# Designing a minibinder against a bacterial Rrf2 family protein

The binder covers a surface of a bacterial Rrf2 family protein where helices and adjoining loops present aromatic side chains among charged ones. Every complex here is a model, and every binding outcome a prediction drawn from it.

Target: MQIGTKFSVSIHILLCVEFFKDKCKVTSDFLAESVKTNPVVIRKLMSALKNAGLIEITQGTGGIALKKKAAQISFLDIFNAVESIKDGKLFKIHDTPPNECPVAQKINFLLDGYFLDAQTTLEKKLNSFTLQSILNKIKDIQIS

Starting binder: GSEDEPYGNTPEGSEEIARNLKPWLREARRDPKYSRRTRAWIRRMARIFKRKGKARRAARAAQ

Co-folded model of the target and the binder:
Amino acid sequence: MQIGTKFSVSIHILLCVEFFKDKCKVTSDFLAESVKTNPVVIRKLMSALKNAGLIEITQGTGGIALKKKAAQISFLDIFNAVESIKDGKLFKIHDTPPNECPVAQKINFLLDGYFLDAQTTLEKKLNSFTLQSILNKIKDIQIS
Amino acid sequence: GSEDEPYGNTPEGSEEIARNLKPWLREARRDPKYSRRTRAWIRRMARIFKRKGKARRAARAAQ
């Protein structure tokens, strides 16, 4: 799986939920029309977002609402909700069978350090972006 | 089908979305800040959900 497909669609979903909250009921069908993708994909992402505490779905009506203020939802929150990396590691390291090569003996624990640093930097950056800031830019375009 | 109903993808839910969009379309037609593309999109969405509601009502009646 590439980073971005689930992540970008999930951001799109949450933007729709907040942007249209005072315009119409937002359902998985509505989202599928906006995103132009399979409603099954939308519903799977909705389940992940609900389980992470980012949305609520009203039984019977199917209406979707944010469970937190948009300013309190970071891109990192969304990423963690929908990407299957719950053991916390973005980068996999290959298994090296035991051998006498000095590089093979050290490579995995050295890469683990570099990969953790890279991931931490990415996560800090994603945490600095909120759903509110991108929502504000969308509202500016429509109104102005 | 029945898998759609927990998500509100019912005749009633579809018709509600179409109804919700009509006042917004009227606002968008009066307010020059709304682009022609935005007005067309609102109108298209209202038509889509009206059609979904009709199709879903027909499917329910055939059950």

The binder's first helix meets target Arg43 and Met46, its second follows the loop around Lys25, and its third covers Asp29, Phe30 and Glu33. Each variant mutates the parent sequence, the best binder so far, and replaces it only where stated.

## Variant 1

Problem: What does E27P/M45F/K52R do?

Solution: It is predicted to weaken binding greatly, leaving no reliable pose. Binder Met45 had rested against target Phe30 and Glu33, where rigid phenylalanine may fit poorly. Proline could also disrupt helix 2.

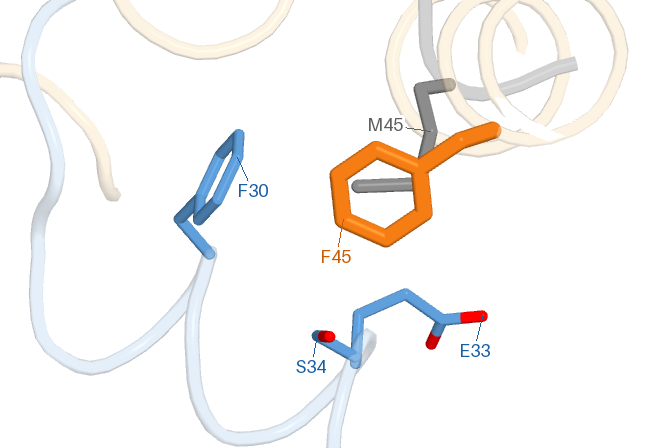
M45F beside target Phe30 and Glu33, with the old side chain gray, the new orange and the target blue. The close-ups each come from a single predicted structure, whose polar contacts are dashed; the text follows the consensus of the predictions, so the two can differ.

## Variant 2

Problem: How does Y7K/E16D fare?

Solution: Predicted binding weakens, and placement becomes uncertain. Lysine would replace the ring lying on target Arg43 and Met46 with a like charge near the arginine. Shorter aspartate may miss Glu16's salt bridge to target Lys25.

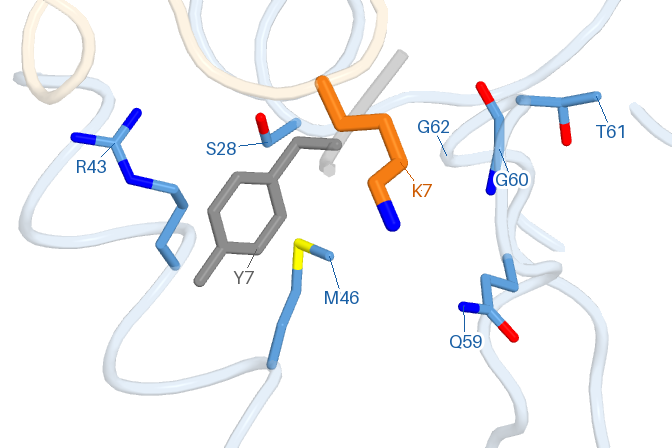
Y7K near target Arg43 and Met46.

## Variant 3

Problem: What follows from E5K/I17T?

Solution: The pair is predicted to weaken binding, with no dependable pose. Binder Glu5 only grazed the target, whereas Ile17 packed against target Lys25, Thr27 and Phe30. Smaller, polar threonine probably covers that patch less well.

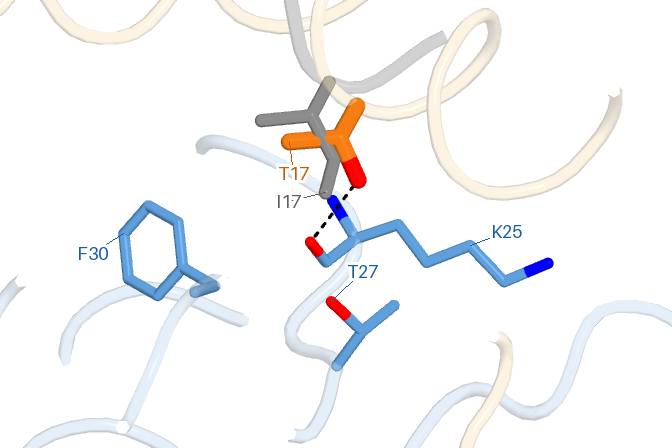
I17T with target Lys25, Thr27 and Phe30.

## Variant 4

Problem: What is the effect of L21D/I48M?

Solution: Modeled binding weakens sharply, and no clear arrangement emerges. Binder Leu21 covered target Cys24, and Ile48 lay against target Glu33. Burying aspartate in leucine's place could be costly, though methionine may contribute.

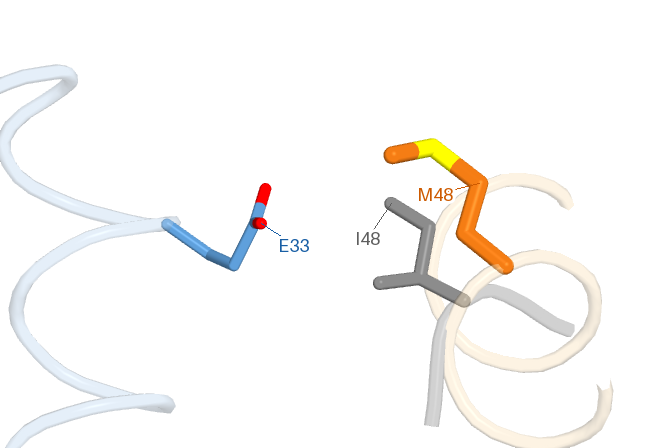
I48M by target Glu33, overlaid on the parent's pose.

## Variant 5

Problem: Does E16Q/K52Q change binding?

Solution: It is predicted to weaken binding severely, leaving the pose unresolved. Neutral glutamine cannot keep Glu16's salt bridge to target Lys25. Binder Lys52 only skirted target Asp29 and Glu33, but its charge may have complemented them.

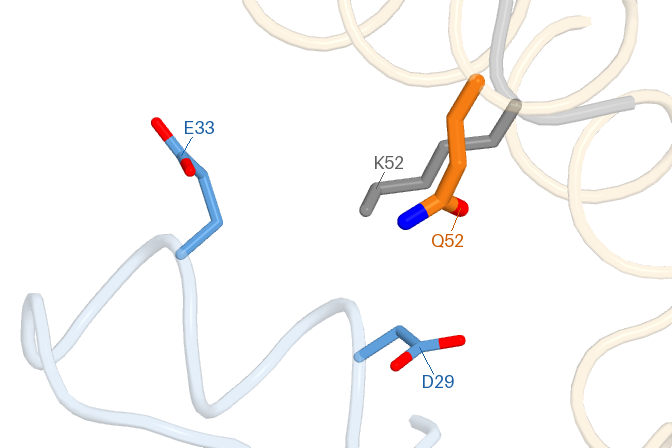
K52Q near target Asp29 and Glu33.

## Variant 6

Problem: How does G13E/W41S compare?

Solution: Predicted binding is far weaker, without a trustworthy pose. Binder Gly13 hardly met target Lys25, while Trp41 leaned on target Phe20. Serine lacks that broad aromatic face, a plausible cause.

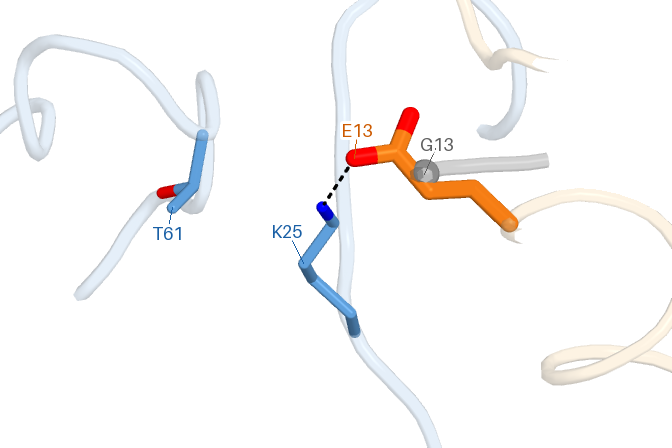
G13E near target Lys25 and Thr61.

## Variant 7

Problem: What comes of Y7H/M45F?

Solution: A large weakening is predicted, with placement uncertain. Histidine offers target Arg43 and Met46 a smaller ring than tyrosine. M45F, over target Phe30, features in a second setback but is never tested alone.

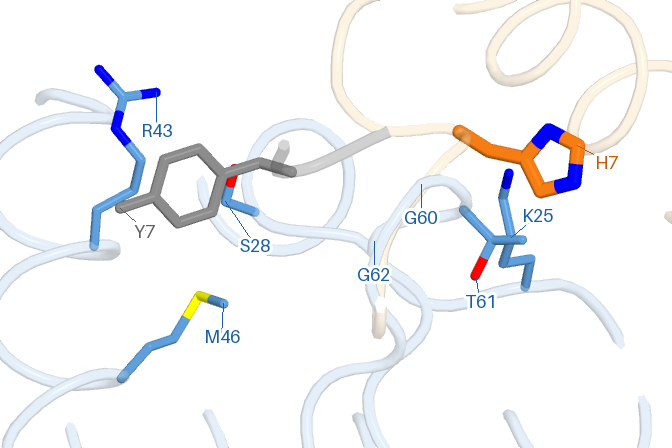
Y7H near target Arg43 and Met46, overlaid on the parent's pose.

## Variant 8

Problem: What does F49D/R56E do in helix 3?

Solution: It is predicted to weaken binding greatly, and no pose is convincing. Binder Phe49 spanned target Asp29, Phe30 and Glu33, while Arg56 paired with that aspartate. Two new carboxylates would probably repel this acidic patch.

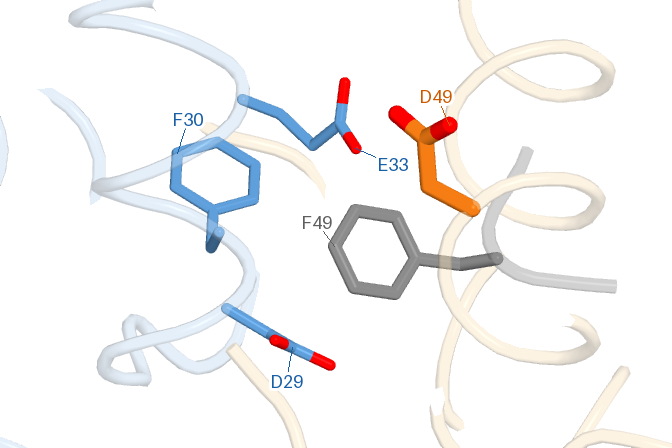
F49D with target Asp29, Phe30 and Glu33, overlaid on the parent's pose.

## Variant 9

Problem: How does E27Q/K33E/I48V fare?

Solution: Computed binding weakens. Binder position 33 gives up packing on target Ile143, Val48 still meets target Glu33, and position 27 stays clear. Binder Tyr7 gains target Ile57, but Asp4 loses its salt bridge to target Arg43; the losses may outweigh the gain.

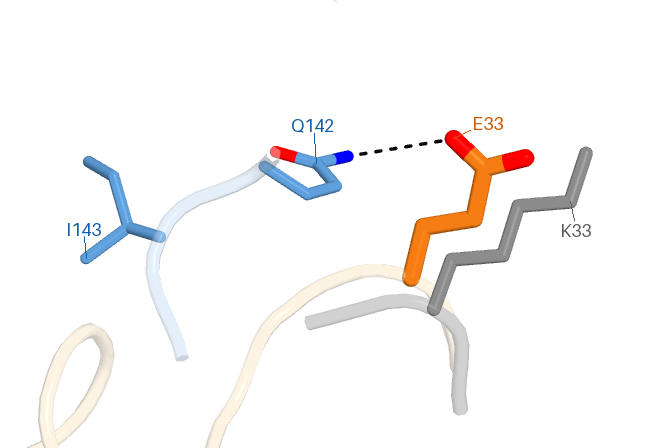
K33E near target Gln142 and Ile143.

## Variant 10

Problem: What follows from E5Y/P6Q in helix 1?

Solution: Predicted binding is essentially unchanged. Binder Tyr5 settles against target Gly60, while position 6 remains peripheral. Binder Asp4 and Asn9 lose their bonds to target Arg43 and Ser28, perhaps offsetting the added packing.

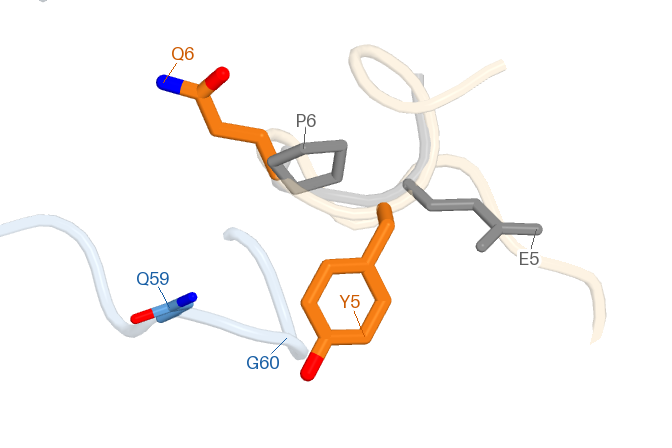
E5Y/P6Q beside target Gln59 and Gly60.

## Variant 11

Problem: Does N9S/Y34W/R56N alter binding?

Solution: It is predicted to weaken binding, and the pose is doubtful. Binder Asn9 hydrogen-bonded to target Ser28, which serine may not reach, and asparagine cannot replace Arg56's salt bridge to target Asp29. Binder Tyr34 made only glancing contact.

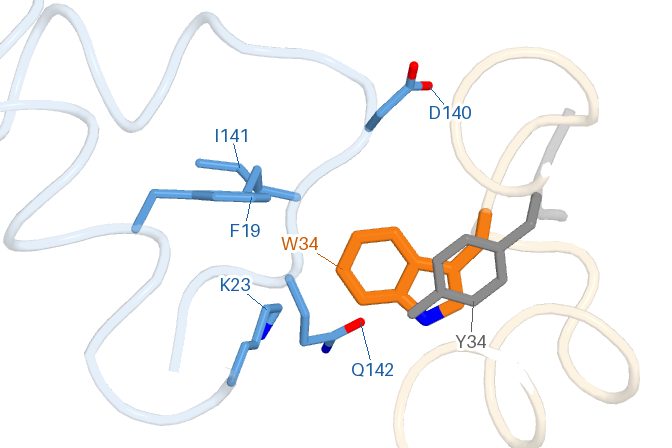
Y34W near target Phe19, Lys23 and Gln142.

## Variant 12

Problem: How does P6K/N20Q compare?

Solution: It is predicted to strengthen binding and becomes the parent sequence. Binder Gln20, like asparagine, packs on target Cys24 and hydrogen-bonds to the Lys25 backbone. Binder Lys6 stays marginal, so contacts do not explain the gain.

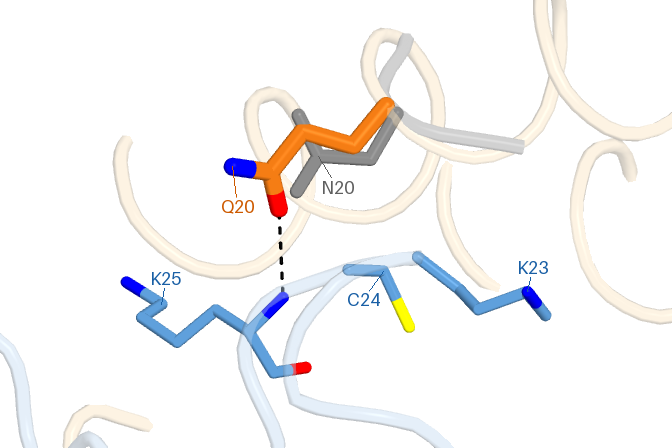
N20Q with target Lys23, Cys24 and Lys25.

## Variant 13

Problem: What does Q20N/F49L do?

Solution: Modeled binding weakens drastically, with no settled pose. Asparagine previously made the same contacts as Gln20, so suspicion falls mainly on leucine, which may cover target Phe30 less well than an aromatic ring.

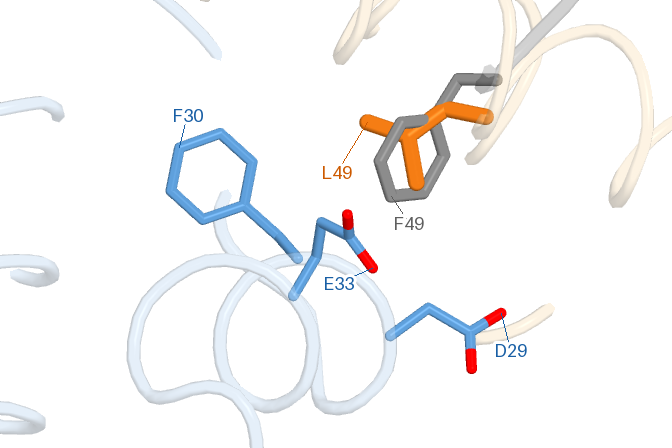
F49L beside target Asp29, Phe30 and Glu33.

## Variant 14

Problem: What comes of E3I/Y7E/Q20I?

Solution: Much weaker binding is predicted. Binder Ile3 packs on target Arg43, and Glu7 bonds to target Arg43 and Ser28 but abandons Met46. Binder Ile20 loses the hydrogen bond to target Lys25's backbone. The new contacts apparently cannot compensate.

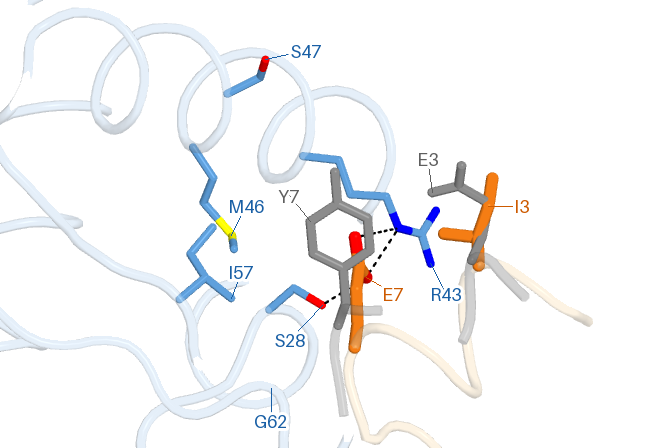
Y7E/E3I near target Ser28, Arg43 and Met46.

## Variant 15

Problem: How does N9D/T38E/I48R fare?

Solution: Predicted binding strengthens, making this the parent sequence. Binder Asp9 keeps target Ser28 and adds bonds to Thr27, the Asp29 backbone and Arg43, despite Asp29's like charge. Binder Arg48 adds a salt bridge to its packing on target Glu33, while Glu38 makes no lasting contact. Both new charge pairs may help.

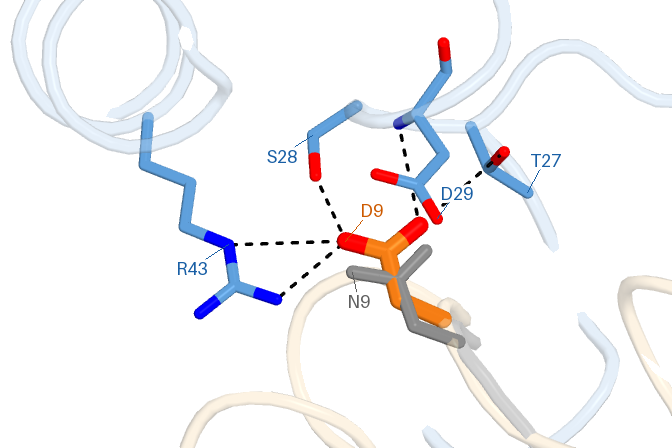
N9D among target Thr27, Ser28, Asp29 and Arg43.

## Variant 16

Problem: What is the effect of E16H/R37E?

Solution: The pair is predicted to weaken binding. Binder His16 still touches target Lys25 but forms no salt bridge, and Glu37 loses arginine's hydrogen bond to the target Ser144 backbone. Either loss could matter.

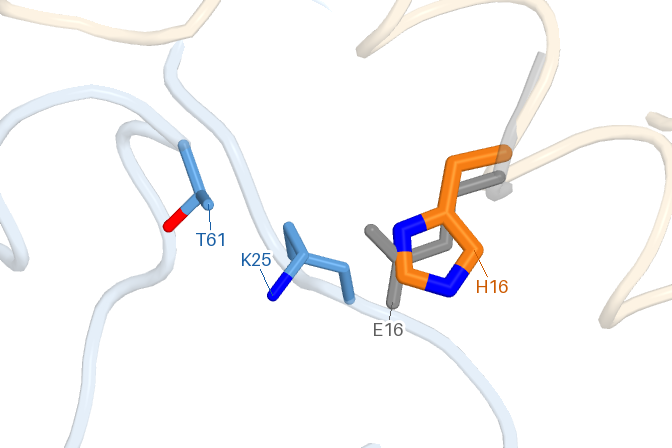
E16H near target Lys25 and Thr61.

## Variant 17

Problem: Does E12Y/S35A/M45Y change binding?

Solution: Predicted binding weakens steeply, and placement is unclear. Binder Glu12 and Ser35 only brushed the target. Tyrosine, like phenylalanine, may be too bulky where Met45 met target Phe30 and Glu33.

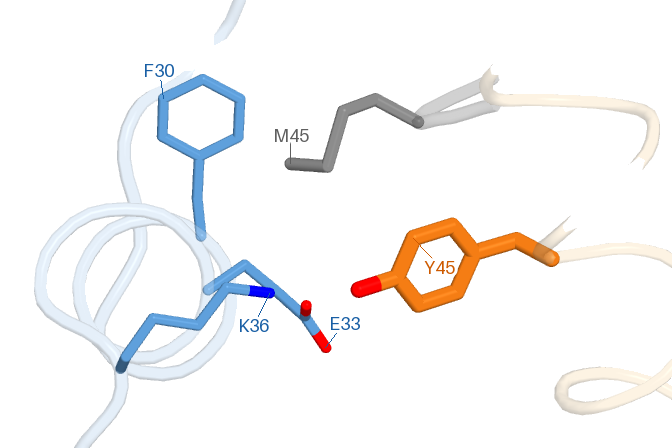
M45Y near target Phe30, Glu33 and Lys36, overlaid on the parent's pose.

## Variant 18

Problem: What follows from W24D/R56I?

Solution: It is predicted to weaken binding greatly, yielding no credible pose. Binder Trp24 covered target Phe19, Phe20 and Lys23, a broad contact that small, charged aspartate is unlikely to replace. Isoleucine also forfeits Arg56's pairing with target Asp29.

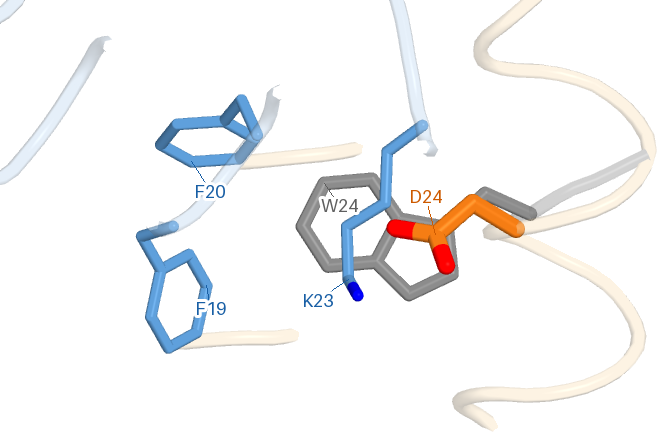
W24D with target Phe19, Phe20 and Lys23.

## Variant 19

Problem: What does G13N/S14D do in helix 2?

Solution: Stronger binding is predicted, and the pair is kept. Binder Asn13 packs on and hydrogen-bonds to target Lys25, which glycine scarcely reached. Binder Tyr7 and Asp9 gain hydrogen bonds to target Ser28's backbone. These may outweigh Asp14's new proximity to like-charged target Asp29.

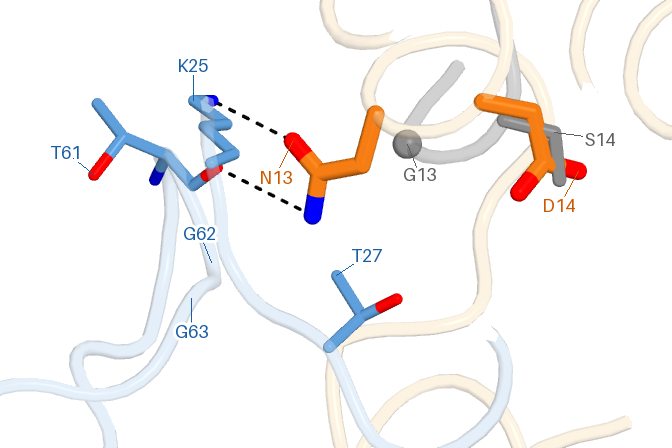
G13N/S14D near target Lys25, Thr27 and Thr61.

## What the target wants

The best design carries P6K/N9D/G13N/S14D/N20Q/T38E/I48R. It has a confidently modeled interface and is predicted to bind far more strongly than the start.

Final binder: GSEDEKYGDTPENDEEIARQLKPWLREARRDPKYSRRERAWIRRMARRFKRKGKARRAARAAQ

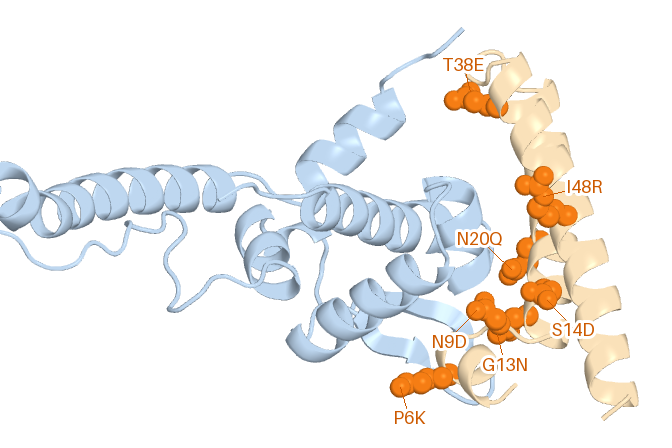
The final complex, with the target pale blue, the binder pale orange and mutated side chains as orange spheres.

Because mutations came in groups, individual preferences are inferences. The predictions favor aromatic binder residues: Tyr7 on target Arg43 and Met46, Trp24 and Trp41 on target Phe20, and Phe49 on target Phe30. Binder Ile17, Leu21 and flexible Met45 complete the packing around target Cys24 and Phe30.

They also favor matched polar groups: binder Asp9 by target Ser28 and Arg43, Asn13, Glu16 and Gln20 along target Lys25, and positive Arg48, Lys52 and Arg56 facing target Glu33 and Asp29.

The models argue against shrinking or charging the hydrophobic anchors, placing a ring at binder position 45, or removing the positive charges that face the target's acidic patch.